Biochemist: The target is a DUF2190 domain-containing protein from Verrucomicrobiota.

Target sequence: MKISNNNTGTHSGHITKLASVNIGQKHLLGVFGKYYTQVEVCKADQAPFGVMTDIASINEPINVAILGNTGTSLKMVAAVAIKAGSMVFTADNGRIQALPTVKGNYYEIGMALTDAEKDDDVEVASCVARKVTI

Starting minibinder: MEEFLRILREYFPEDDRIYMEVASRIRAEGPDIEFRDLNQIVMNVAAEEPDQRRVMLLHEAFQRYMEWLERNQ

Folding the sequences together gives this model.
Amino acid sequence: MKISNNNTGTHSGHITKLASVNIGQKHLLGVFGKYYTQVEVCKADQAPFGVMTDIASINEPINVAILGNTGTSLKMVAAVAIKAGSMVFTADNGRIQALPTVKGNYYEIGMALTDAEKDDDVEVASCVARKVTI
Amino acid sequence: MEEFLRILREYFPEDDRIYMEVASRIRAEGPDIEFRDLNQIVMNVAAEEPDQRRVMLLHEAFQRYMEWLERNQ
């Protein structure tokens, strides 16, 4: 097994993709675009594969940290106030939230390691996304 | 898309829940399916699977498909 062994998020857990939209803020959750070479901002009802660690314009390369593959935490942007120790879930615009209360499909991303206010970065011990239906 | 399903069959027989769900959801998307849709199908089926070894195998199959795409461009 070559790339297919532990290959996604190999030793560093980071890959490079092309931004298919403007990425105006660091640490937004990412999903693949129309092509396998592209990444775009994750929506609340999409399962992200990683965190875009930089800002990029359309068609510029951007670094993506792969979820669930590292011994390190990842920074993500809070859509609401987050308490350390709570599980976090996908929110709109590539952000994360506490357990959602609005009916819908969401994805559990991991556990917050830090307290954060709305719009702050949160350190998250990430895992492979798990679907949650409210 | 046929190539992804061919690769997937190497990991999961056609009567396995994972193969059946992935194939069914691909069919439901229709012939104009984009890579984002395929990825979401894979991620959703993985997120619904309780056995982490099977999740790893599904992601491995998807990675092999991406490698195939890269080589066959």
């Amino acid at each position: 097994m070559k790339i297919s062994n532990n290959n996604t998020g190999t030793h560093s857990g980071h890959i490079t993709k092309l931004a298919s939209v403007n990425i105006g803020q660091k640490h937004l959750l990412g999903v693949f675009g129309k092509y396998y070479t592209q990444v775009e901002v994750c929506k609340a009802d999409q399962a992200p594969f990683g965190v875009m660690t930089d800002i990029a314009s359309i068609n510029e390369p951007i670094n993506v940290a792969i979820l669930g593959n590292t011994g390190t935490s990842l920074k993500m942007v809070a859509a609401v106030a987050i308490k350390a120790g709570s599980m976090v879930f996908t929110a709109d615009n590539g952000r994360i939230q506490a357990l959602p209360t609005v009916k819908g499909n969401y994805y559990e991303i991991g556990m917050a390691l830090t307290d954060a206010e709305k719009d702050d970065d949160v350190e998250v011990a990430s895992c492979v996304a798990r679907k949650v239906t409210i | 898309m046929e190539e992804f399903l061919r690769i997937l069959r190497e990991y999961f027989p056609e009567d396995d829940r994972i193969y059946m769900e992935v194939a069914s959801r691909i069919r439901a998307e229709g012939p104009d399916i984009e890579f984002r849709d395929l990825n979401q199908i894979v991620m959703n089926v993985a997120a619904e699977e309780p056995d982490q070894r099977r999740v790893m195998l599904l992601h491995e199959a998807f990675q092999r498909y991406m490698e195939w795409l890269e080589r066959n461009q």

Structural biologist: The structures and the effects of every mutation are computed predictions, not measurements.

Biochemist: The binder's Met43 rests on target Ala47, and its Leu69 on target Tyr36. Would Met43→Lys/Leu69→Phe be a predicted upgrade?

Structural biologist: No, a large downgrade, with no reliable binding pose. A charge in a nonpolar contact or a bulkier group against the tyrosine could be responsible.

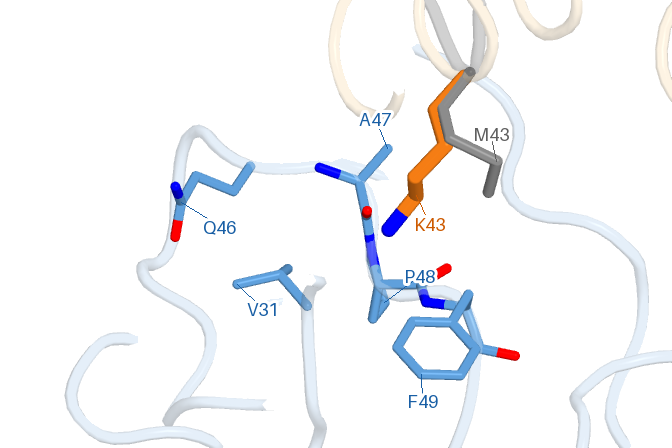
Met43→Lys near target Ala47 and Phe49, overlaid on the earlier pose, with the old side chain gray, the new one orange and target residues blue. Only one of the repeated predictions is pictured each time, with dashes for its possible hydrogen bonds; the text counts only contacts that most of the models share.

Biochemist: Binder Phe35 lies against target Phe32, Tyr35 and Tyr36, while binder Glu60 has no stable contact. Would Phe35→Leu/Glu60→Gln hurt the modelled grip?

Structural biologist: Yes, badly, and the placement becomes uncertain. Leucine may fill that aromatic cluster poorly, though the two mutations aren't separated.

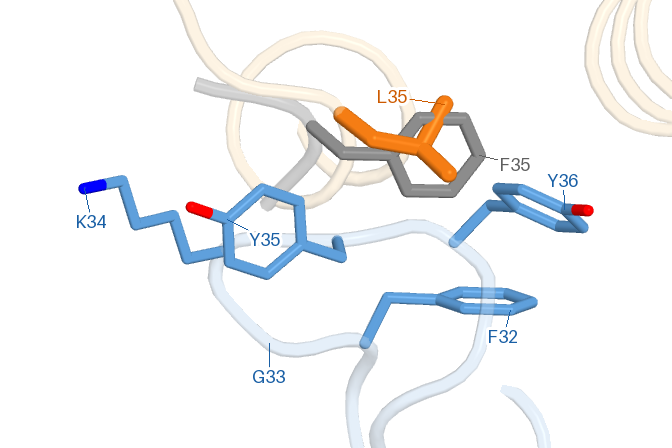
Phe35→Leu overlaid on the earlier pose, with target Phe32, Tyr35 and Tyr36.

Biochemist: What does His59→Asp/Leu69→Tyr do to predicted affinity? The histidine grazes target Val128, and the leucine meets target Tyr36.

Structural biologist: It reduces it sharply, leaving no convincing pose. Both put polar groups beside largely nonpolar surfaces, so either might be costly.

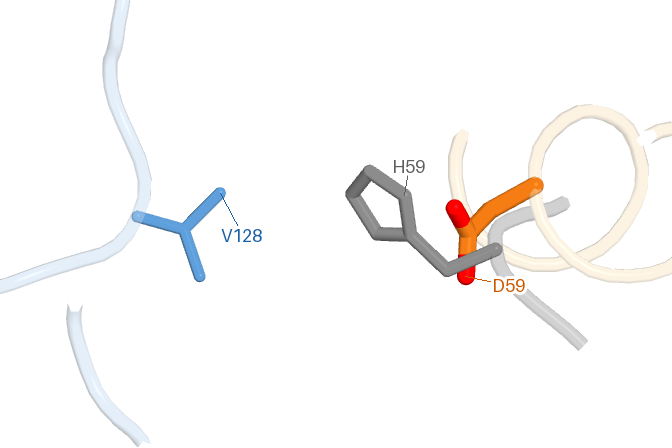
His59→Asp beside target Val128.

Biochemist: Would Leu69→Glu alone, at that contact with target Tyr36, be a step backward?

Structural biologist: Yes, predicted binding worsens greatly, and no clear pose emerges. A carboxylate is probably a poor substitute for leucine's hydrocarbon against the ring.

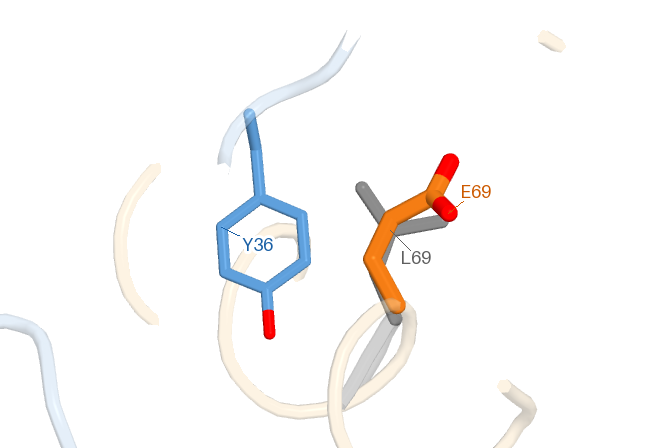
Leu69→Glu beside target Tyr36.

Biochemist: Binder Asn39 sits against target Phe32, and binder Glu60 has no lasting partner. Suppose we swap in Asn39→Gln/Glu60→Asp. Is that an upgrade?

Structural biologist: No, a predicted downgrade, without a dependable pose. The longer glutamine may crowd Phe32, but aspartate could also weaken the binder's helix.

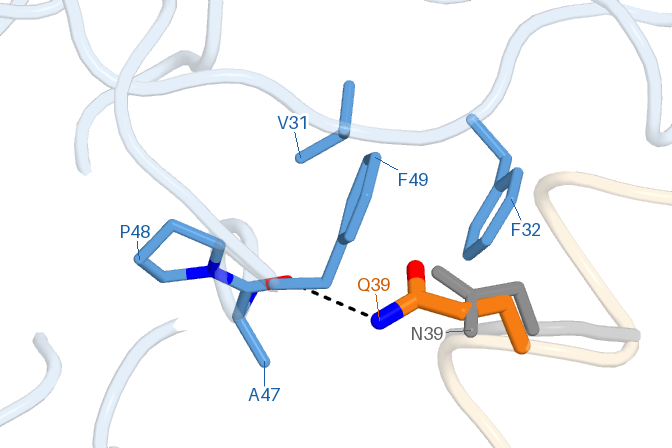
Asn39→Gln near target Val31 and Phe32.

Biochemist: Binder Gln52 makes no consistent contact, and binder Gln63 hydrogen-bonds to target Thr8. Would Gln52→Met/Gln63→Glu hurt the grip?

Structural biologist: No, it is predicted to improve greatly, and this becomes the baseline. Met52 brushes target Arg130, and Glu63 brushes target Lys2. The backbones of binder Ala46 and Glu49 now hydrogen-bond to Arg130, and binder Ala47 forms a backbone bond with target Lys131. Better seating against that target strand may explain the gain, though neither mutation can take sole credit.

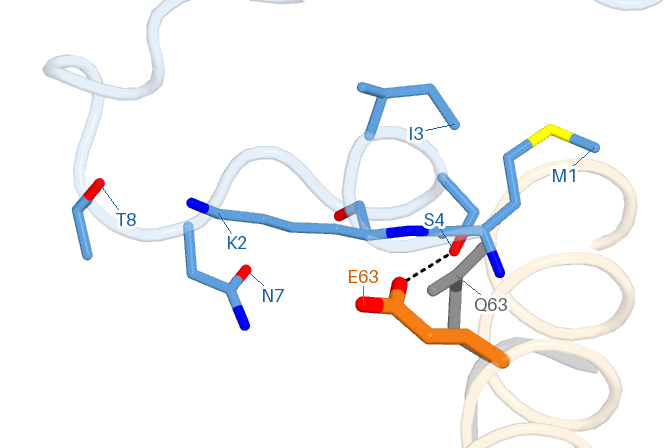
Gln63→Glu near target Lys2 and Thr8.

Biochemist: Besides that backbone bond, binder Ala47 nestles against target Tyr107, Arg130 and Lys131. What does Ala47→Val do to affinity?

Structural biologist: It reduces it heavily in the prediction. Valine only skims target Ala129, Arg130 and Lys131, and the backbone bonds from binder positions 46 and 47 disappear. The branched side chain seems too large for such a close approach.

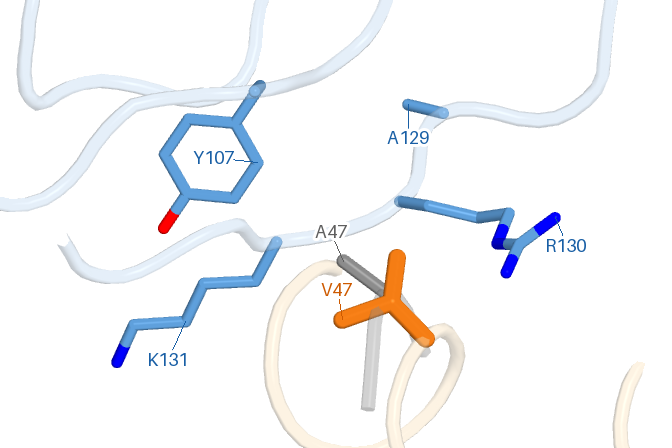
Ala47→Val with target Tyr107, Arg130 and Lys131.

Biochemist: Binder Glu48 lies along target Lys131 and forms a salt bridge with it. Would Glu48→Gly be a step backward?

Structural biologist: Yes, modelled binding is much worse, with no trustworthy pose. Glycine removes the charge pair and may also loosen the helix.

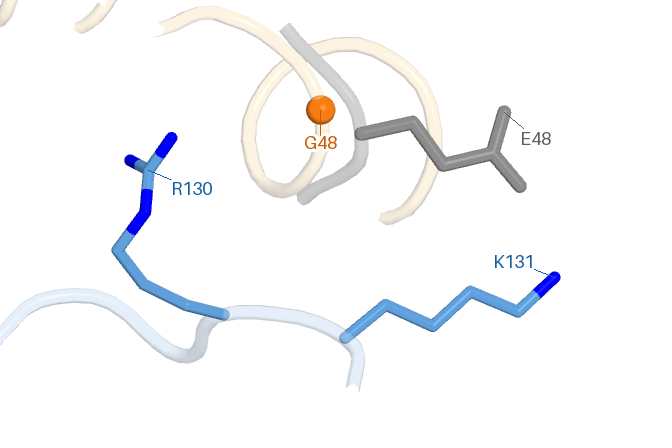
Glu48→Gly near target Arg130 and Lys131.

Biochemist: Pro50, in a binder loop, just reaches target Arg130. Would Pro50→Ala be an upgrade?

Structural biologist: No, a predicted downgrade. Alanine keeps that faint contact, while binder Glu70 loses its packing on target Tyr36. The local contacts don't explain this, though proline may help by stiffening the loop.

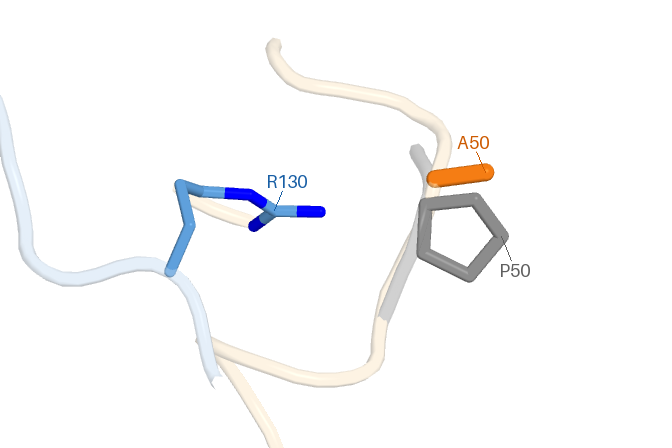
Pro50→Ala beside target Arg130.

Biochemist: Binder His59 makes only glancing contact with target Val128. Would His59→Leu hurt the grip?

Structural biologist: No, it improves in the prediction, giving a new baseline. Leucine packs properly on Val128, plausibly because it offers a nonpolar surface with enough reach. Binder Asn39 also gains a hydrogen bond to the backbone of target Phe32, while binder Met43 leaves target Ala47.

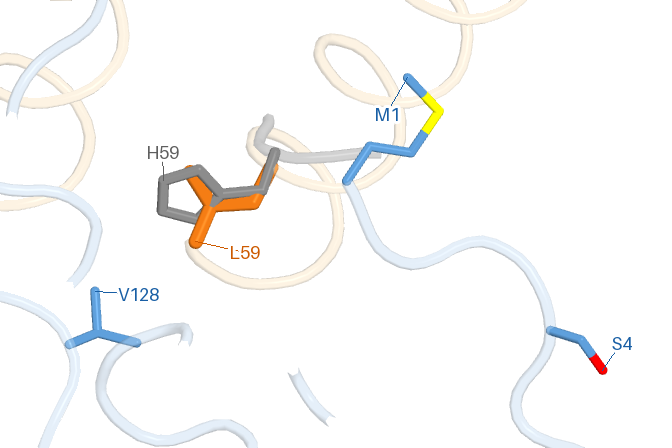
His59→Leu near target Val128.

Biochemist: What does Ala47→Val/Leu59→Ser do to affinity? The alanine fits against target Tyr107, Arg130 and Lys131, and the leucine against target Val128.

Structural biologist: Predicted affinity falls steeply, and the binder shifts. Val47 keeps only its packing on Lys131, while Ser59 trades Val128 for slight contact with target Lys2 and Ile3. Valine was already damaging alone, so serine's share is unclear.

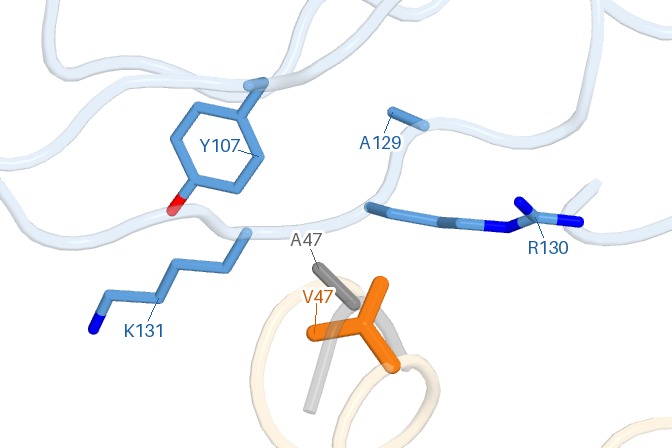
Ala47→Val with target Tyr107, Ala129, Arg130 and Lys131.

Biochemist: Binder Phe35 sits among target Phe32, Tyr35 and Tyr36, and binder Glu70 also meets Tyr36. Would Phe35→Ala/Glu70→Gln be a step backward?

Structural biologist: Yes, a large one by prediction. Gln70 still rests on Tyr36. Ala35 retains both tyrosines and the backbone bond to target Lys34, but no longer reaches Phe32. That missing ring contact is the likelier cause.

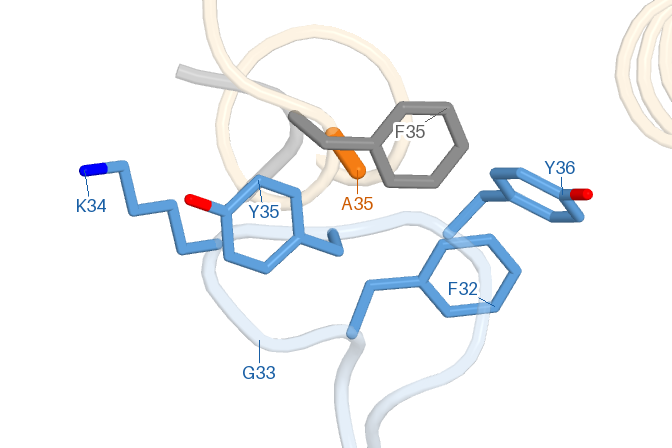
Phe35→Ala with target Phe32, Tyr35 and Tyr36.

Biochemist: Binder Asn44 lies against target Tyr107 and hydrogen-bonds to it, while binder Leu69 contacts target Tyr36. Would Asn44→Ile/Leu69→Tyr be an upgrade?

Structural biologist: No, a severe predicted downgrade, with the pose unresolved. Isoleucine cannot make that hydrogen bond, but Tyr69 appeared in another poor design and may contribute.

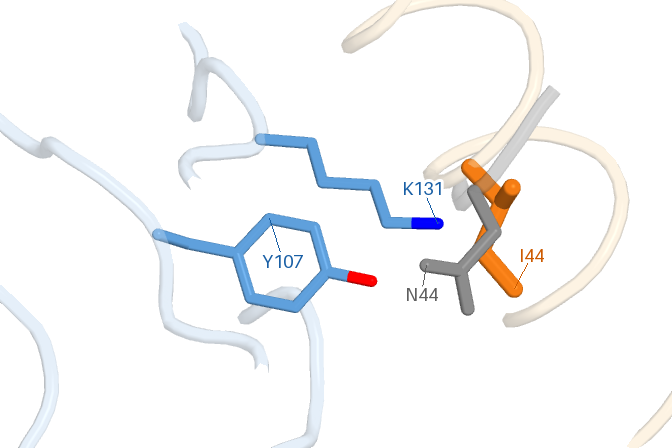
Asn44→Ile near target Tyr107 and Lys131.

Biochemist: Glu34, in a binder loop, leans on target Lys34. Would Glu34→Trp hurt the grip?

Structural biologist: Yes, it is expected to weaken. Tryptophan covers target Gly33 and Lys34, but the pose moves, and binder Arg36 shifts its packing from those residues to target Val31 and Phe32. The big ring apparently displaces a useful neighbour, and it also removes a negative charge beside the lysine.

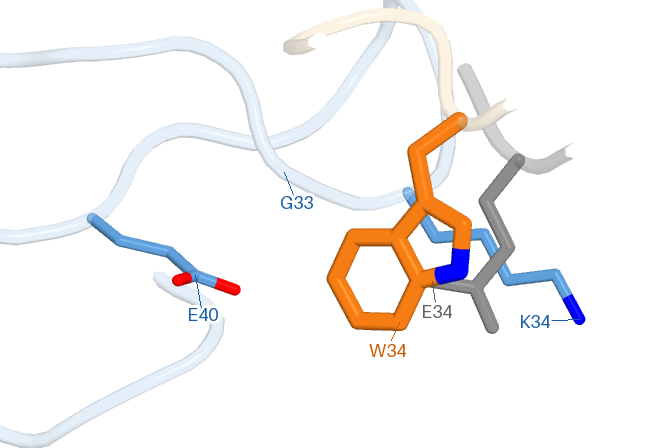
Glu34→Trp with target Gly33 and Lys34.

Biochemist: What does Phe35→Ile/Leu69→Tyr do to affinity? Both original residues touch target Tyr36, and the phenylalanine also meets target Phe32 and Tyr35.

Structural biologist: It lowers it greatly in the prediction, and no credible pose remains. Leucine, alanine and isoleucine at binder position 35 all fare poorly, suggesting the ring matters, although each comes with a second mutation.

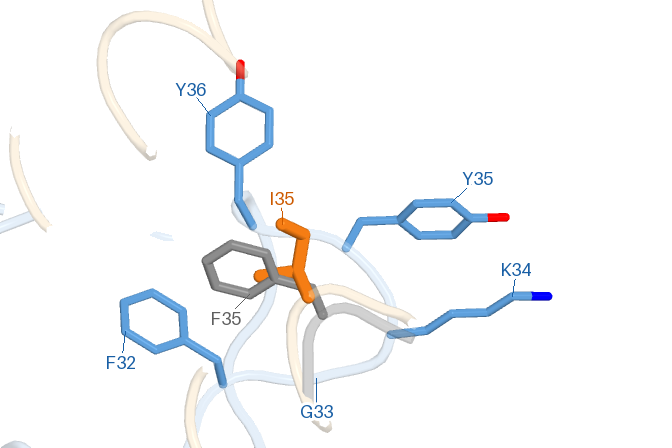
Phe35→Ile overlaid on the earlier pose, with target Phe32, Tyr35 and Tyr36.

Biochemist: Binder Leu59 rests on target Val128. Would Leu59→Val be a step backward?

Structural biologist: Yes, modelled binding worsens a great deal. Valine makes no stable contact with the target. Being hydrophobic seems insufficient here without leucine's length.

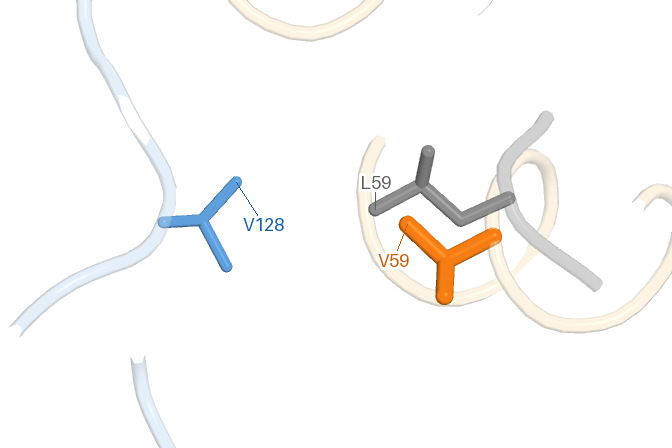
Leu59→Val near target Val128.

Biochemist: Binder Gln40 lies on target Gln46 and hydrogen-bonds to the backbone of target Ala47, while binder Phe62 meets target Phe32. Would Gln40→Glu/Phe62→Tyr be an upgrade?

Structural biologist: No, a major predicted downgrade, with a shifted pose. The new glutamate bonds to target Tyr107 instead, and Tyr62 scarcely reaches Phe32. Glutamate cannot donate a hydrogen bond as glutamine does, and tyrosine's hydroxyl may fit poorly, so either could be responsible.

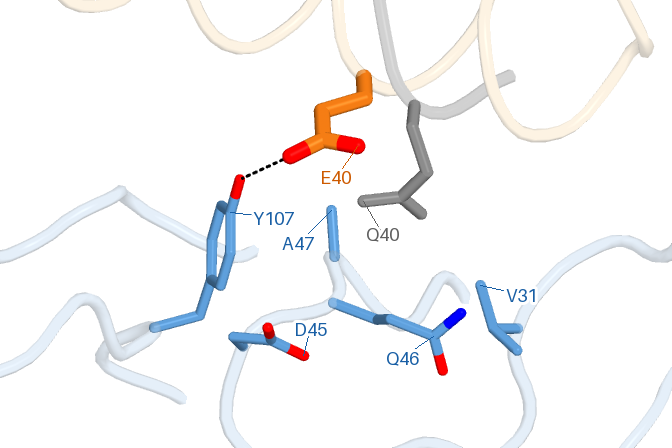
Gln40→Glu with target Gln46, Ala47 and Tyr107.

Biochemist: Would Leu69→Phe by itself, where the leucine meets target Tyr36, hurt the grip?

Structural biologist: Yes, it is predicted to weaken greatly. Phenylalanine still packs on Tyr36, so the contacts don't account for the loss. Given the glutamate and tyrosine designs, I infer that this position prefers leucine's size and shape as well as its nonpolarity.

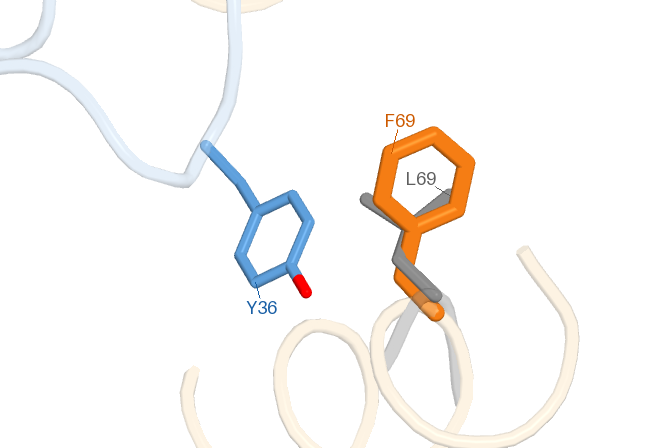
Leu69→Phe beside target Tyr36.

Biochemist: Binder Asn39 and Phe62 both press on target Phe32, and the asparagine bonds to its backbone. What does Asn39→Gly/Phe62→Leu do to affinity?

Structural biologist: It raises it in the prediction, and both mutations join the baseline. Gly39 gives up the hydrogen bond and only brushes Phe32, Leu62 maintains the packing there, and binder Met66 gains contact with target Tyr36. Smaller residues may let the helices settle around Phe32, consistent with the poorer designs carrying the larger Gln39 or Tyr62. Their separate contributions are unknown.

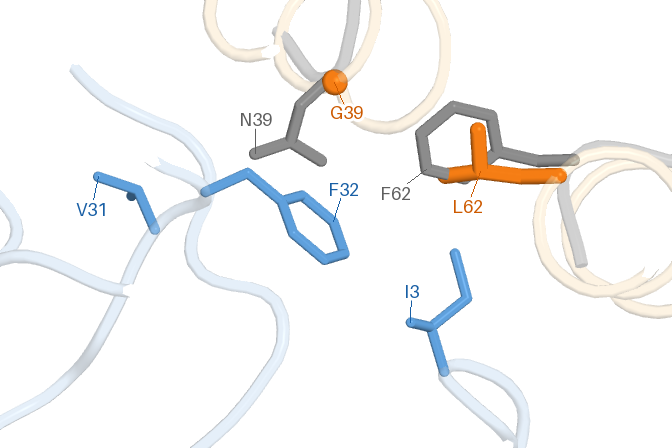
Asn39→Gly/Phe62→Leu with target Ile3, Val31 and Phe32.

Biochemist: Which design comes out best overall?

Structural biologist: That one, carrying Asn39→Gly/Gln52→Met/His59→Leu/Phe62→Leu/Gln63→Glu. It has a confidently modelled interface and is predicted to bind far better than the start.

Final minibinder: MEEFLRILREYFPEDDRIYMEVASRIRAEGPDIEFRDLGQIVMNVAAEEPDMRRVMLLLEALERYMEWLERNQ

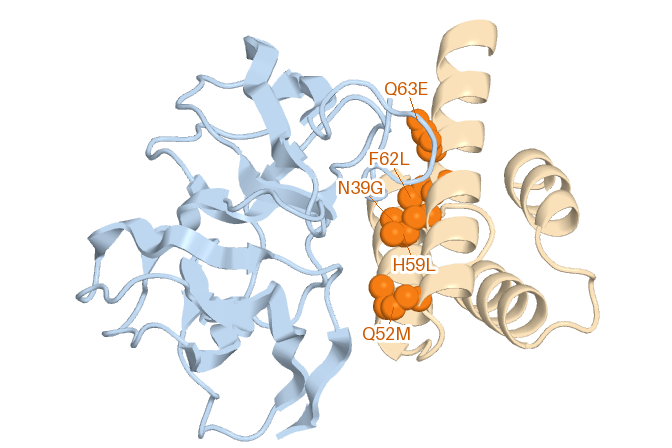
The whole final complex, with the target pale blue, the binder pale orange and side chains that differ from the start as orange spheres.

Biochemist: So what does this target want from a binder?

Structural biologist: The predictions favor nonpolar cover for target Phe32, Tyr35 and Tyr36, supplied by an aromatic ring at binder position 35, leucines at 62 and 69, and Met66. A small residue at 39 works alongside Leu62. Target Val128 suits nonpolar side chains with reach, here Leu59 and Met52, and binder Met43 rests on target Phe49.

At target Arg130 and Lys131, they favor a close backbone approach, with alanine at binder position 47, a salt bridge from Glu48 and proline at 50. The best design also retains hydrogen bonds from binder Gln40 to target Ala47 and from binder Asn44 to target Tyr107, plus a salt bridge from binder Arg36 to target Glu40.

The clearest things to avoid in the binder, by these predictions, are added bulk at 34 or 47, a shorter side chain at 59, loss of the acid at 48, and an acidic or aromatic residue at 69.